The target is a bacterial AB hydrolase-1 domain-containing protein.

Target sequence: MTISAVAERVPNLLLAAVYLSGFMVPNGMSLLAMLQHETMSSALAPGLFVGDPVAIGATRINVGSTDEAYKSLLKAAFYADVSQSEFVHAASQLHYDEPNAGALAPSEITPGRFGRVPRHYIRCTEDRAIPLKGQDHMIATVDSAIGGKTIVHTLESSHSPFLSQPTTLSKIFIDICDQCLAEQNAEAQ

Starting minibinder sequence: MAERSRNSIPPDPPDSREIRIRDLEDFFQDSSPELARASLFAGFLGVLITQTGPDRVRLRFNASS

The predicted pose of the binder on its target:
């Protein structure tokens, strides 16, 4: 279940939803439809798909590939600013290819449920799996349709700041948590 | 070790961690390879945050499902 689906299902249990250069898919679109949007035209992730996602009913990425061209594309898409040795180490821990059938399912988010959850988007400006234009399009489209406002943070990072910039990323998460708790305390009387 | 989603490890959820807010920096530094692995599968890097105490939160790192 995606974080957007959880936010729609149980909005009152969440302090925040944080999208780290992720798919905050507009209502009525699928992840695959969002990847086909014009703002995603430079995305590298589709070049990694094994088979036709429509024919298979899922997206699949061969994380265990031994093909050097495929591995180079995988690094460029998801780990561009990670050192080669750290990428090789991280990839060595990937042991299977799991199809994502949820990639074809339409997003179902509403102002009265998802829209009640404080939402944060950490833009990764150098992300080649999900380009910055696509990130900004999702933020603008969701804000317009759902209401409220996505709180935006920006990193000069690839798709993987957990590896490339863990300290900088942690400070953003600390700030998010501090802000959310301050808002809850003000509301609690 | 956090080889969770690949090795079908037992029910301590590998995608969830209760943490003091002040400890997040050390957590991110120590757990980064596992979290980066999860992000590849999701196409979504996303974190759900819940409060579990005055200075404590639970982070849930979702893979796409």
């Amino acid at each position: 279940m995606t974080i957007s689906a959880v936010a729609e299902r149980v909005p009152n249990l969440l302090l925040a939803a944080v999208y780290l250069s992720g798919f905050m898919v507009p209502n009525g679109m699928s992840l695959l439809a969002m990847l086909q949007h014009e703002t995603m035209s430079s995305a590298l992730a589709p070049g990694l798909f094994v088979g036709d996602p429509v024919a298979i009913g899922a997206t699949r990425i061969n994380v265990g590939s031994t093909d050097e061209a495929y591995k180079s594309l995988l690094k460029a898409a998801f780990y561009a600013d990670v050192s080669q040795s750290e990428f090789v180490h991280a990839a060595s821990q990937l042991h299977y290819d799991e199809p994502n059938a949820g990639a074809l399912a339409p997003s179902e988010i509403t102002p009265g449920r998802f829209g009640r959850v404080p939402r944060h988007y950490i833009r990764c400006t150098e992300d080649r799996a999900i380009p910055l234009k696509g990130q900004d399009h999702m933020i603008a489209t969701v804000d317009s349709a759902i209401g409220g406002k996505t709180i935006v943070h920006t990193l000069e990072s690839s798709h993987s700041p957990f590896l490339s910039q863990p300290t900088t990323l942690s400070k953003i998460f600390i700030d998010i948590c501090d802000q959310c708790l301050a808002e809850q305390n003000a509301e609690a009387q | 070790m956090a080889e969770r989603s690949r090795n079908s490890i037992p029910p301590d959820p590998p995608d969830s961690r209760e943490i003091r807010i002040r400890d997040l920096e050390d957590f991110f530094q120590d757990s980064s390879p596992e979290l980066a692995r999860a992000s590849l599968f999701a196409g979504f890097l996303g974190v759900l945050i819940t409060q579990t105490g005055p200075d404590r939160v639970r982070l849930r790192f979702n893979a796409s499902s």

Every structure here is predicted, and every verdict on binding is computed from those models rather than measured.

## Variant 1: positions 28 and 37

What do F28T and R37L do to the starting binder, our first reference?

Prediction: The pair is highly damaging and is dropped. Binder Phe28 lies against Leu169, Ser170 and Phe173 on a target helix. Threonine keeps only Ser170, adding a hydrogen bond to the backbone of target Pro166. Farther along the binder helix, Leu37 still touches target Gln93 and Leu94 but loses arginine's hydrogen bond to Gln93. Either the reduced nonpolar packing or the missing bond could be costly.

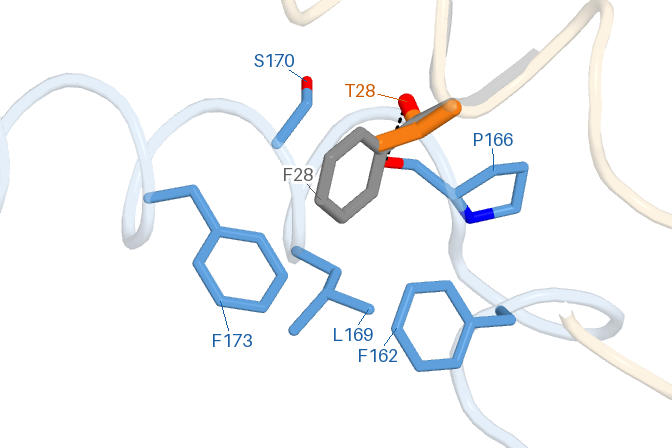
F28T beside target Pro166, Leu169, Ser170 and Phe173, with the old side chain gray, the new one orange and target residues blue. Dashes in these pictures mark polar contacts in a single prediction; the discussion ignores those that don't recur across predictions.

## Variant 2: positions 43 and 57

How does the binder fare with two added aromatics, G43W and V57F?

Prediction: It scores far below the reference, which stays. In a binder loop, Gly43 only grazes the target, whereas tryptophan meets a nonpolar group including target Phe23, Leu31 and Phe49. On a binder strand, Phe57 keeps target Cys177 and adds Leu15 and Leu181, while binder Gln51 trades Leu181 for a hydrogen bond to target Gln184. These richer contacts do not explain the drop; the loop may need glycine's flexibility.

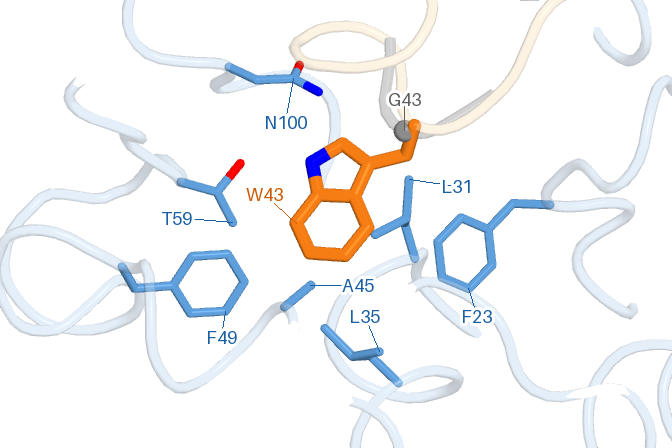
G43W with target Phe23, Leu31, Leu35, Ala45 and Phe49.

## Variant 3: positions 5, 28 and 48

What follows from S5A, F28Y and L48R?

Prediction: Computed binding is much weaker, so none is kept. Binder position 5 has no lasting contact either way. Tyr28 retains target Ser170 and Phe173 but exchanges Leu169 for Phe162 and Pro166. On a binder strand, Leu48 sits among target Ile3, Val6, Leu14 and Ala17. Arginine loses Ala17 and brings a charge into this oily patch, a plausible penalty.

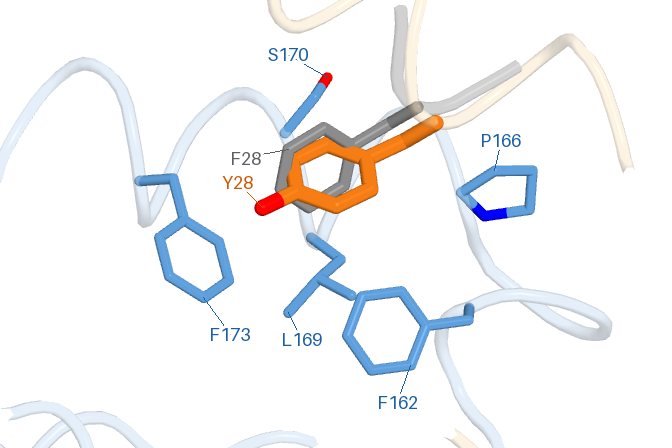
F28Y with target Phe162, Pro166, Leu169, Ser170 and Phe173.

## Variant 4: positions 39, 40 and 51

Where do S39D, L40F and Q51R leave the design?

Prediction: Modelled binding is stronger, and this becomes the reference. On the binder helix, Phe40 keeps leucine's contacts with target Val63, Phe78 and Tyr79 and adds Leu94, perhaps filling this nonpolar site better. Ser39 hardly reached the target, but Asp39 rests on its Phe162. Binder Arg51 stays against target Leu181 while its long, polar side chain hydrogen-bonds to Gln184 and Asn185. Any of the three could contribute.

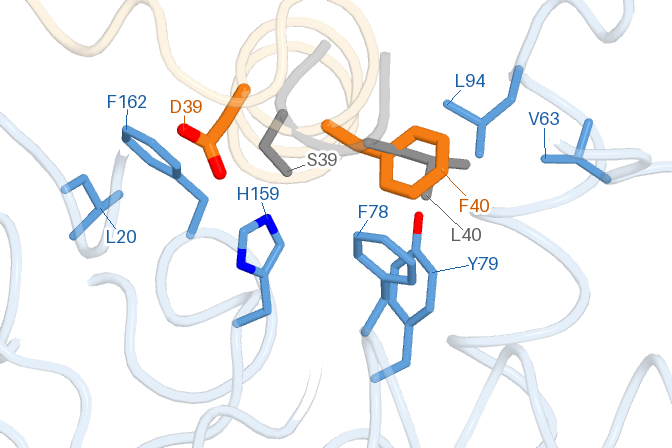
L40F and S39D with target Val63, Phe78, Tyr79, Leu94 and Phe162.

## Variant 5: positions 24 and 28

What happens with two valines in the helix, L24V and F28V?

Prediction: The calculation strongly disfavors them, and the reference stands. Binder Val24 still touches target Phe173 and Ile174, but Val28 gives up the ring's contacts with target Phe162 and Leu169. Shorter reach is a likely cost, and valine, which branches close to the backbone, is also a poor helix former.

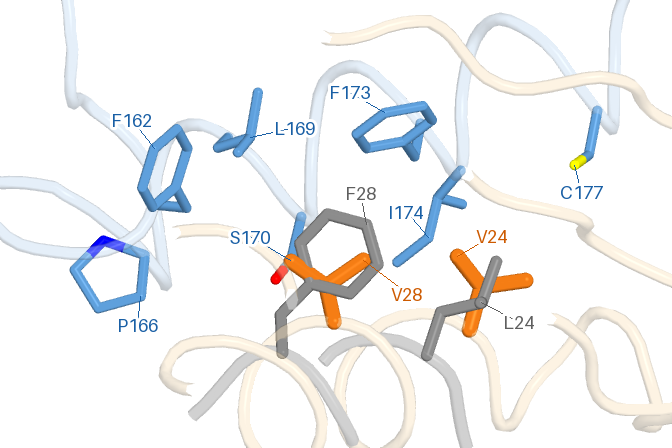
F28V and L24V with target Phe162, Leu169, Phe173 and Ile174.

## Variant 6: positions 36, 37 and 46

Do the nonpolar swaps A36I, R37L and G46L help or hurt?

Prediction: Together they are very damaging and are set aside. Binder Ile36 extends from target Leu163 to Ala90 and Leu94, while Leu37 loses target Gln93. In the binder strand, Leu46 presses on target Ile3, Tyr19 and Gly22, where glycine made little contact. The added bulk may crowd places where the chains run close together.

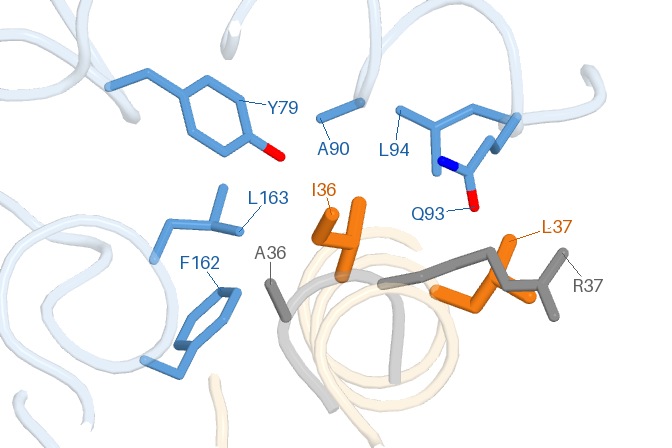
A36I and R37L with target Ala90, Gln93, Leu94 and Leu163.

## Variant 7: positions 29, 38 and 46

How do Q29K, A38S and G46S compare with the reference?

Prediction: They score below it and are not kept. Binder Gln29 hydrogen-bonds to target Thr167; lysine leans on Pro166 instead. Binder position 38 has no stable contact before or after, and Ser46 settles against target Ile3. The lost hydrogen bond is one possible cause, and the replaced glycine another.

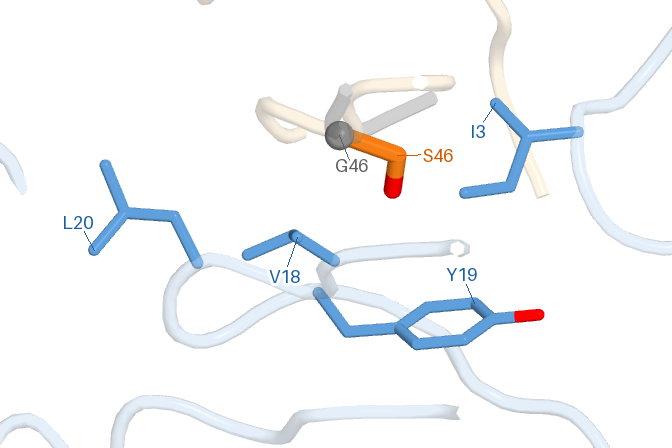
G46S with target Ile3, Val18, Tyr19 and Leu20.

## Variant 8: positions 24, 25 and 47

What is the effect of L24W, E25N and V47D?

Prediction: Expected binding is far weaker, leaving the reference in place. Binder Trp24 adds target Ser170 and Cys177 to leucine's contacts, and Asn25 gains a hydrogen bond to target Thr167. Binder Asp47 preserves the backbone pairing with target Val18 but sets a carboxylate against Phe173, where valine offered a nonpolar surface. Shielding that charge from water is probably expensive.

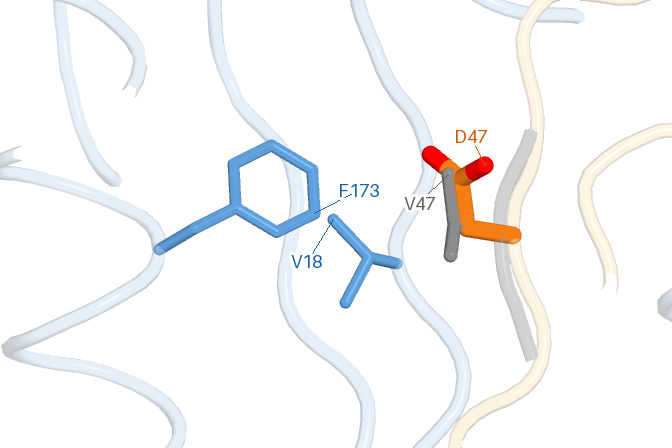
V47D with target Val18 and Phe173.

## Variant 9: positions 22, 39 and 63

What comes of R22S, D39S and A63P?

Prediction: The swaps are tolerated, scoring about level with the reference, and are not adopted. Neither residue at binder position 22 holds a target contact. Ser39 touches target Phe162 as aspartate did, and Pro63 meets target Ile3 and Val6, where alanine only brushed Met1. The result suggests that the charge on binder Asp39 is dispensable, though the other swaps could mask a loss.

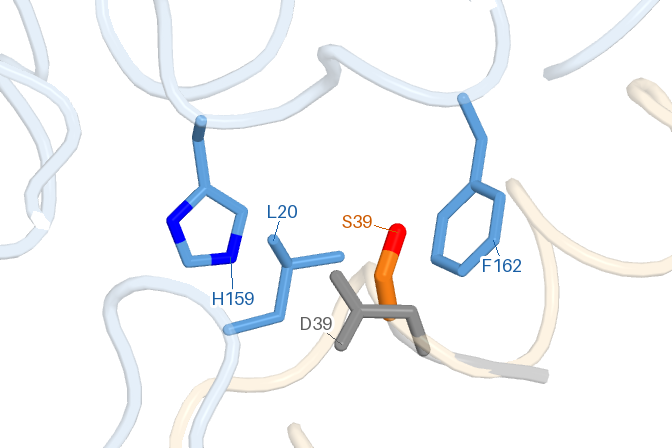
D39S with target Leu20, His159 and Phe162.

## Variant 10: positions 32 and 41

How does the calculation treat the helix swaps S32A and F41E?

Prediction: It favors them, and both join the reference. Binder Ser32 had only glancing contacts, while alanine, a good helix former, rests on target Pro166. Binder Phe41 lay against target Glu98; glutamate instead touches Leu94 and hydrogen-bonds to the backbone of His95. A polar tip may suit that spot better than a ring. Binder Phe40 also gains target Ile61, so the benefit has several possible sources.

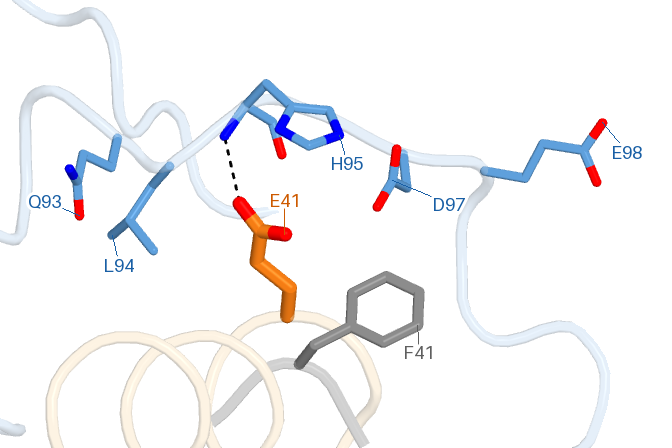
F41E with target Leu94, His95 and Glu98.

## Variant 11: positions 40, 46 and 62

Which way do F40H, G46V and N62G move the design?

Prediction: Computed binding is weaker, and the swaps are discarded. Binder His40 hydrogen-bonds to the backbone of target Tyr96 but loses phenylalanine's contacts with Ile61, Leu74, Phe78 and Tyr79. Neighboring Glu41 loses its hold on target Leu94 and His95. Binder Val46 gains packing against target Ile3 and Tyr19, while position 62 remains marginal. Histidine may be too polar for the site Phe40 fills.

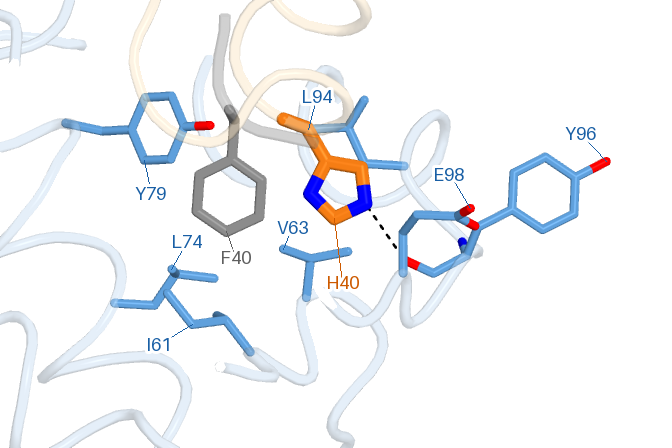
F40H with target Ile61, Val63, Leu74, Tyr79, Leu94 and Tyr96.

## Variant 12: positions 36, 44 and 51

What about A36L, F44Y and R51I?

Prediction: This variant scores far below the reference and goes no further. Binder Leu36 adds target Tyr79 and Ala90, and Tyr44 finds target Phe78, where Phe44 had no lasting partner. Binder Ile51 lies on target Leu15, Cys177 and Cys180, forfeiting arginine's hydrogen bonds to Gln184 and Asn185. The whole binder also shifts, making the cause hard to assign.

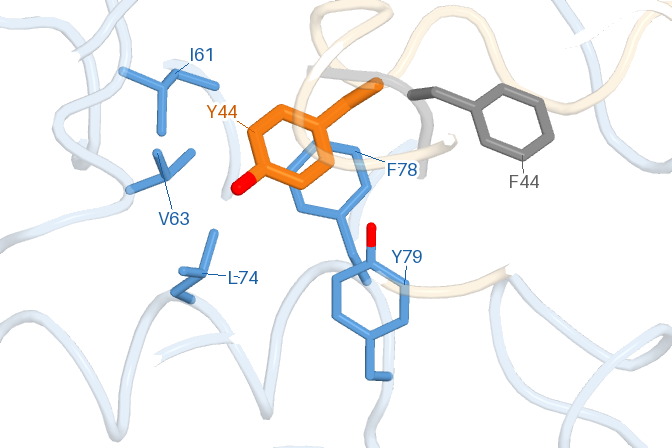
F44Y with target Val63, Leu74, Phe78 and Tyr79, the old binder superimposed on the new pose.

## Variant 13: positions 24, 25 and 47

How do three glutamines, L24Q, E25Q and V47Q, fare?

Prediction: They are strongly disfavored, and the reference holds. Binder Gln24 and Gln47 keep their predecessors' partners, including target Phe173, and Gln25 gains a hydrogen bond to target Thr167 as binder Gln29 loses its own. Similar contacts can hide different chemistry: amides now face a nonpolar surface. As with V47D, a polarity mismatch is plausible, here without a charge.

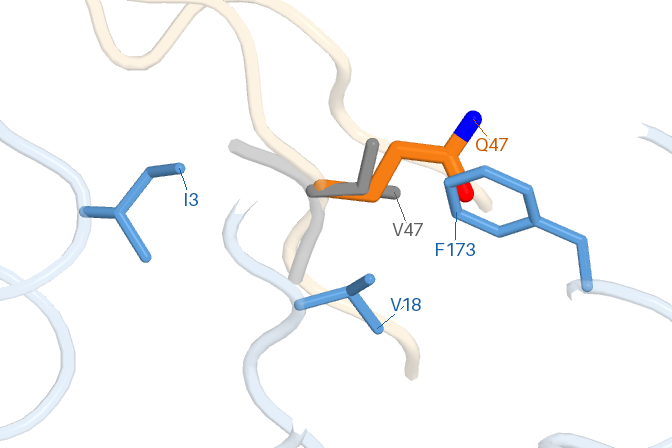
V47Q with target Ile3, Val18 and Phe173.

## Variant 14: positions 44, 62 and 63

What do F44A, N62L and A63P bring?

Prediction: The set is advantageous and becomes the reference. Binder Phe44 had no stable contact; alanine just skims the target, and neighboring Gly43 gains a backbone hydrogen bond to target His159. Binder positions 62 and 63, previously peripheral, now engage: Leu62 lies against target Thr2 and Ile3, and Pro63 forms a backbone hydrogen bond with Ile3. A63P appeared in variant 9 without a net gain, so the other swaps, or the combination, may matter more.

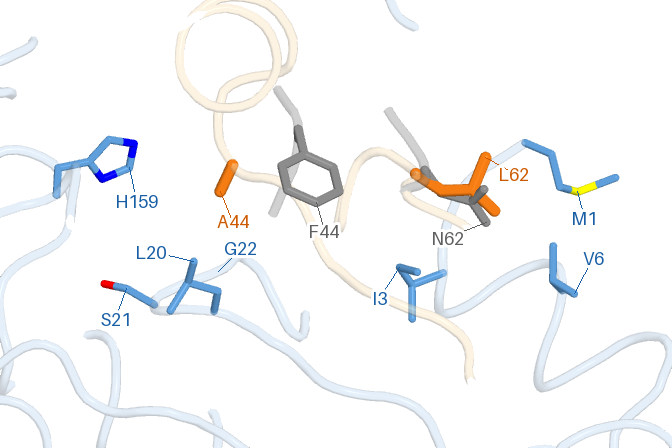
F44A and N62L with target Ile3, Leu20, Ser21, Gly22 and His159.

## Variant 15: positions 21, 32 and 57

Where do I21V, A32V and V57Y land?

Prediction: They score below the reference and are left out. Binder Val21 keeps target Ile174 but no longer reaches Cys177 or Leu181. Val32 adds target Leu163, and Tyr57 adds target Leu15. Meanwhile, binder Ile49 loses target Cys177, and Arg51 loses target Leu181 and Asn185. Looser packing along this target helix may outweigh the additions.

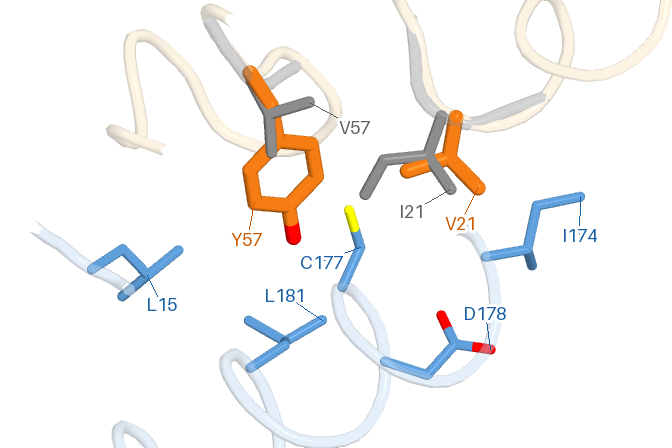
I21V and V57Y with target Leu15, Ile174, Cys177 and Leu181.

## Variant 16: positions 41, 44 and 45

What happens when E41F and A44F are combined with L45I?

Prediction: Modelled binding is much weaker, so the reference is unchanged. Binder Phe41 touches target Leu94 and Tyr96 but loses glutamate's bond to His95. Phe44 now lies among target Phe23, Phe78, Ile130 and His159, and Ile45 adds target Leu20 to Phe162. Binder Phe40 loses target Ile61. The contacts alone do not account for so large a drop, though it agrees with the earlier gains in variants that removed these rings.

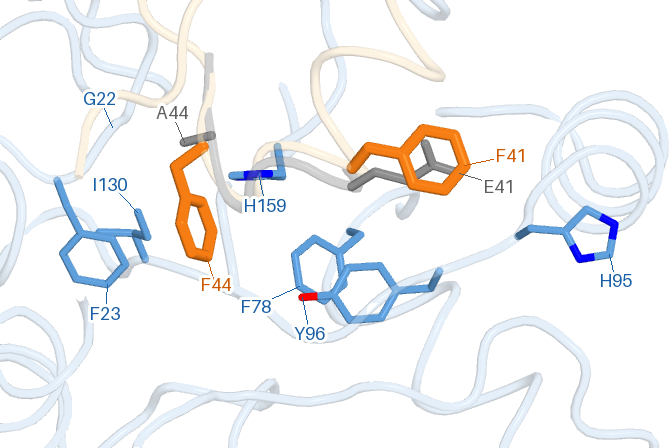
A44F and E41F with target Phe23, Phe78, His95, Tyr96, Ile130 and His159.

## Variant 17: positions 25, 36 and 47

How does the design respond to E25A, A36F and V47I?

Prediction: The variant is disfavored and is not carried forward. Binder Ala25 loses glutamate's contact with target Thr167, while Ile47 reproduces valine's contacts with target Val18 and Phe173. Binder Phe36 spreads onto target Tyr79 and Ala90, and Glu41 loses its bond to target His95. Crowding at binder position 36 would fit all three larger residues tried there, although none was tested alone.

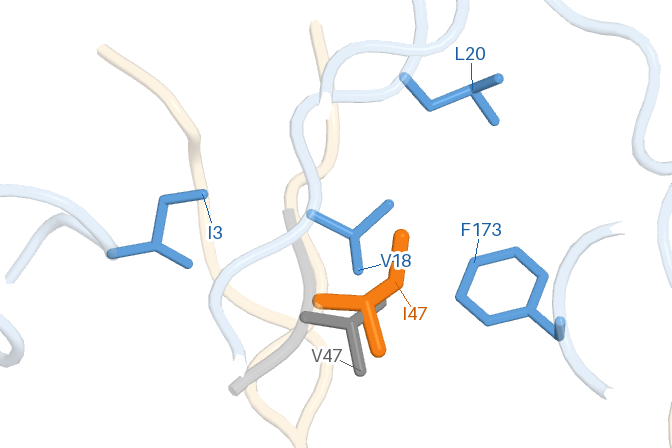
V47I with target Ile3, Val18, Leu20 and Phe173.

## The resulting design

The best design is variant 14, with predicted binding far stronger than the start's and a confidently modelled interface. It carries S32A, S39D, L40F, F41E, F44A, Q51R, N62L and A63P.

Final sequence: MAERSRNSIPPDPPDSREIRIRDLEDFFQDSAPELARADFEAGALGVLITRTGPDRVRLRFLPSS

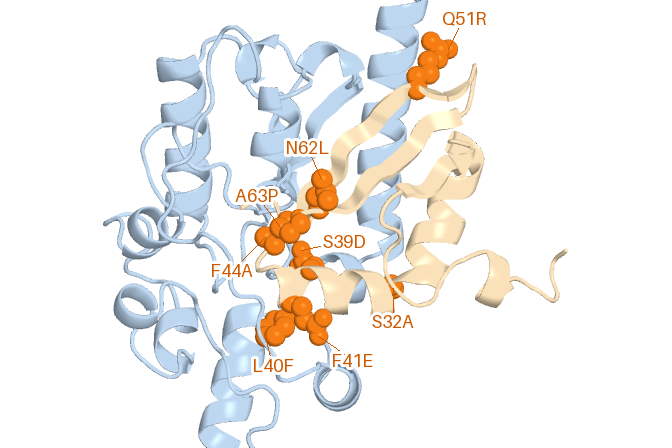
The final complex, with the target pale blue, the binder pale orange and side chains that differ from the start as orange spheres.

## What this target wants

The predictions favor a binder that combines a packed helix with a strand pairing, through Val47 and Ile49, with the backbone of target Leu15, Ala16 and Val18. Because every variant held several swaps, preferences at single positions are inferences.

Nonpolar side chains carry most of the modelled interface. Binder Ile21, Leu24, Phe28 and Val47 cover the target helix around Phe173, Ile174 and Cys177. Binder Phe40 fills the site around target Val63, Phe78 and Tyr79, while binder Leu48 and Leu62 meet target Ile3. Polar residues are favored where they have hydrogen-bond partners: binder Gln29 with target Thr167, Glu41 with the target's His95 backbone, and Arg51 with target Gln184 and Asn185.

Elsewhere the calculation prefers a binder with small residues: alanine at 32, 36 and 44, glycine at 43 and 46, and valine rather than an aromatic at 57. It disfavors variants that replace Phe28, put polar or charged groups at 24, 40, 47 or 48, or enlarge those small positions, even when the larger side chain touches more of the target.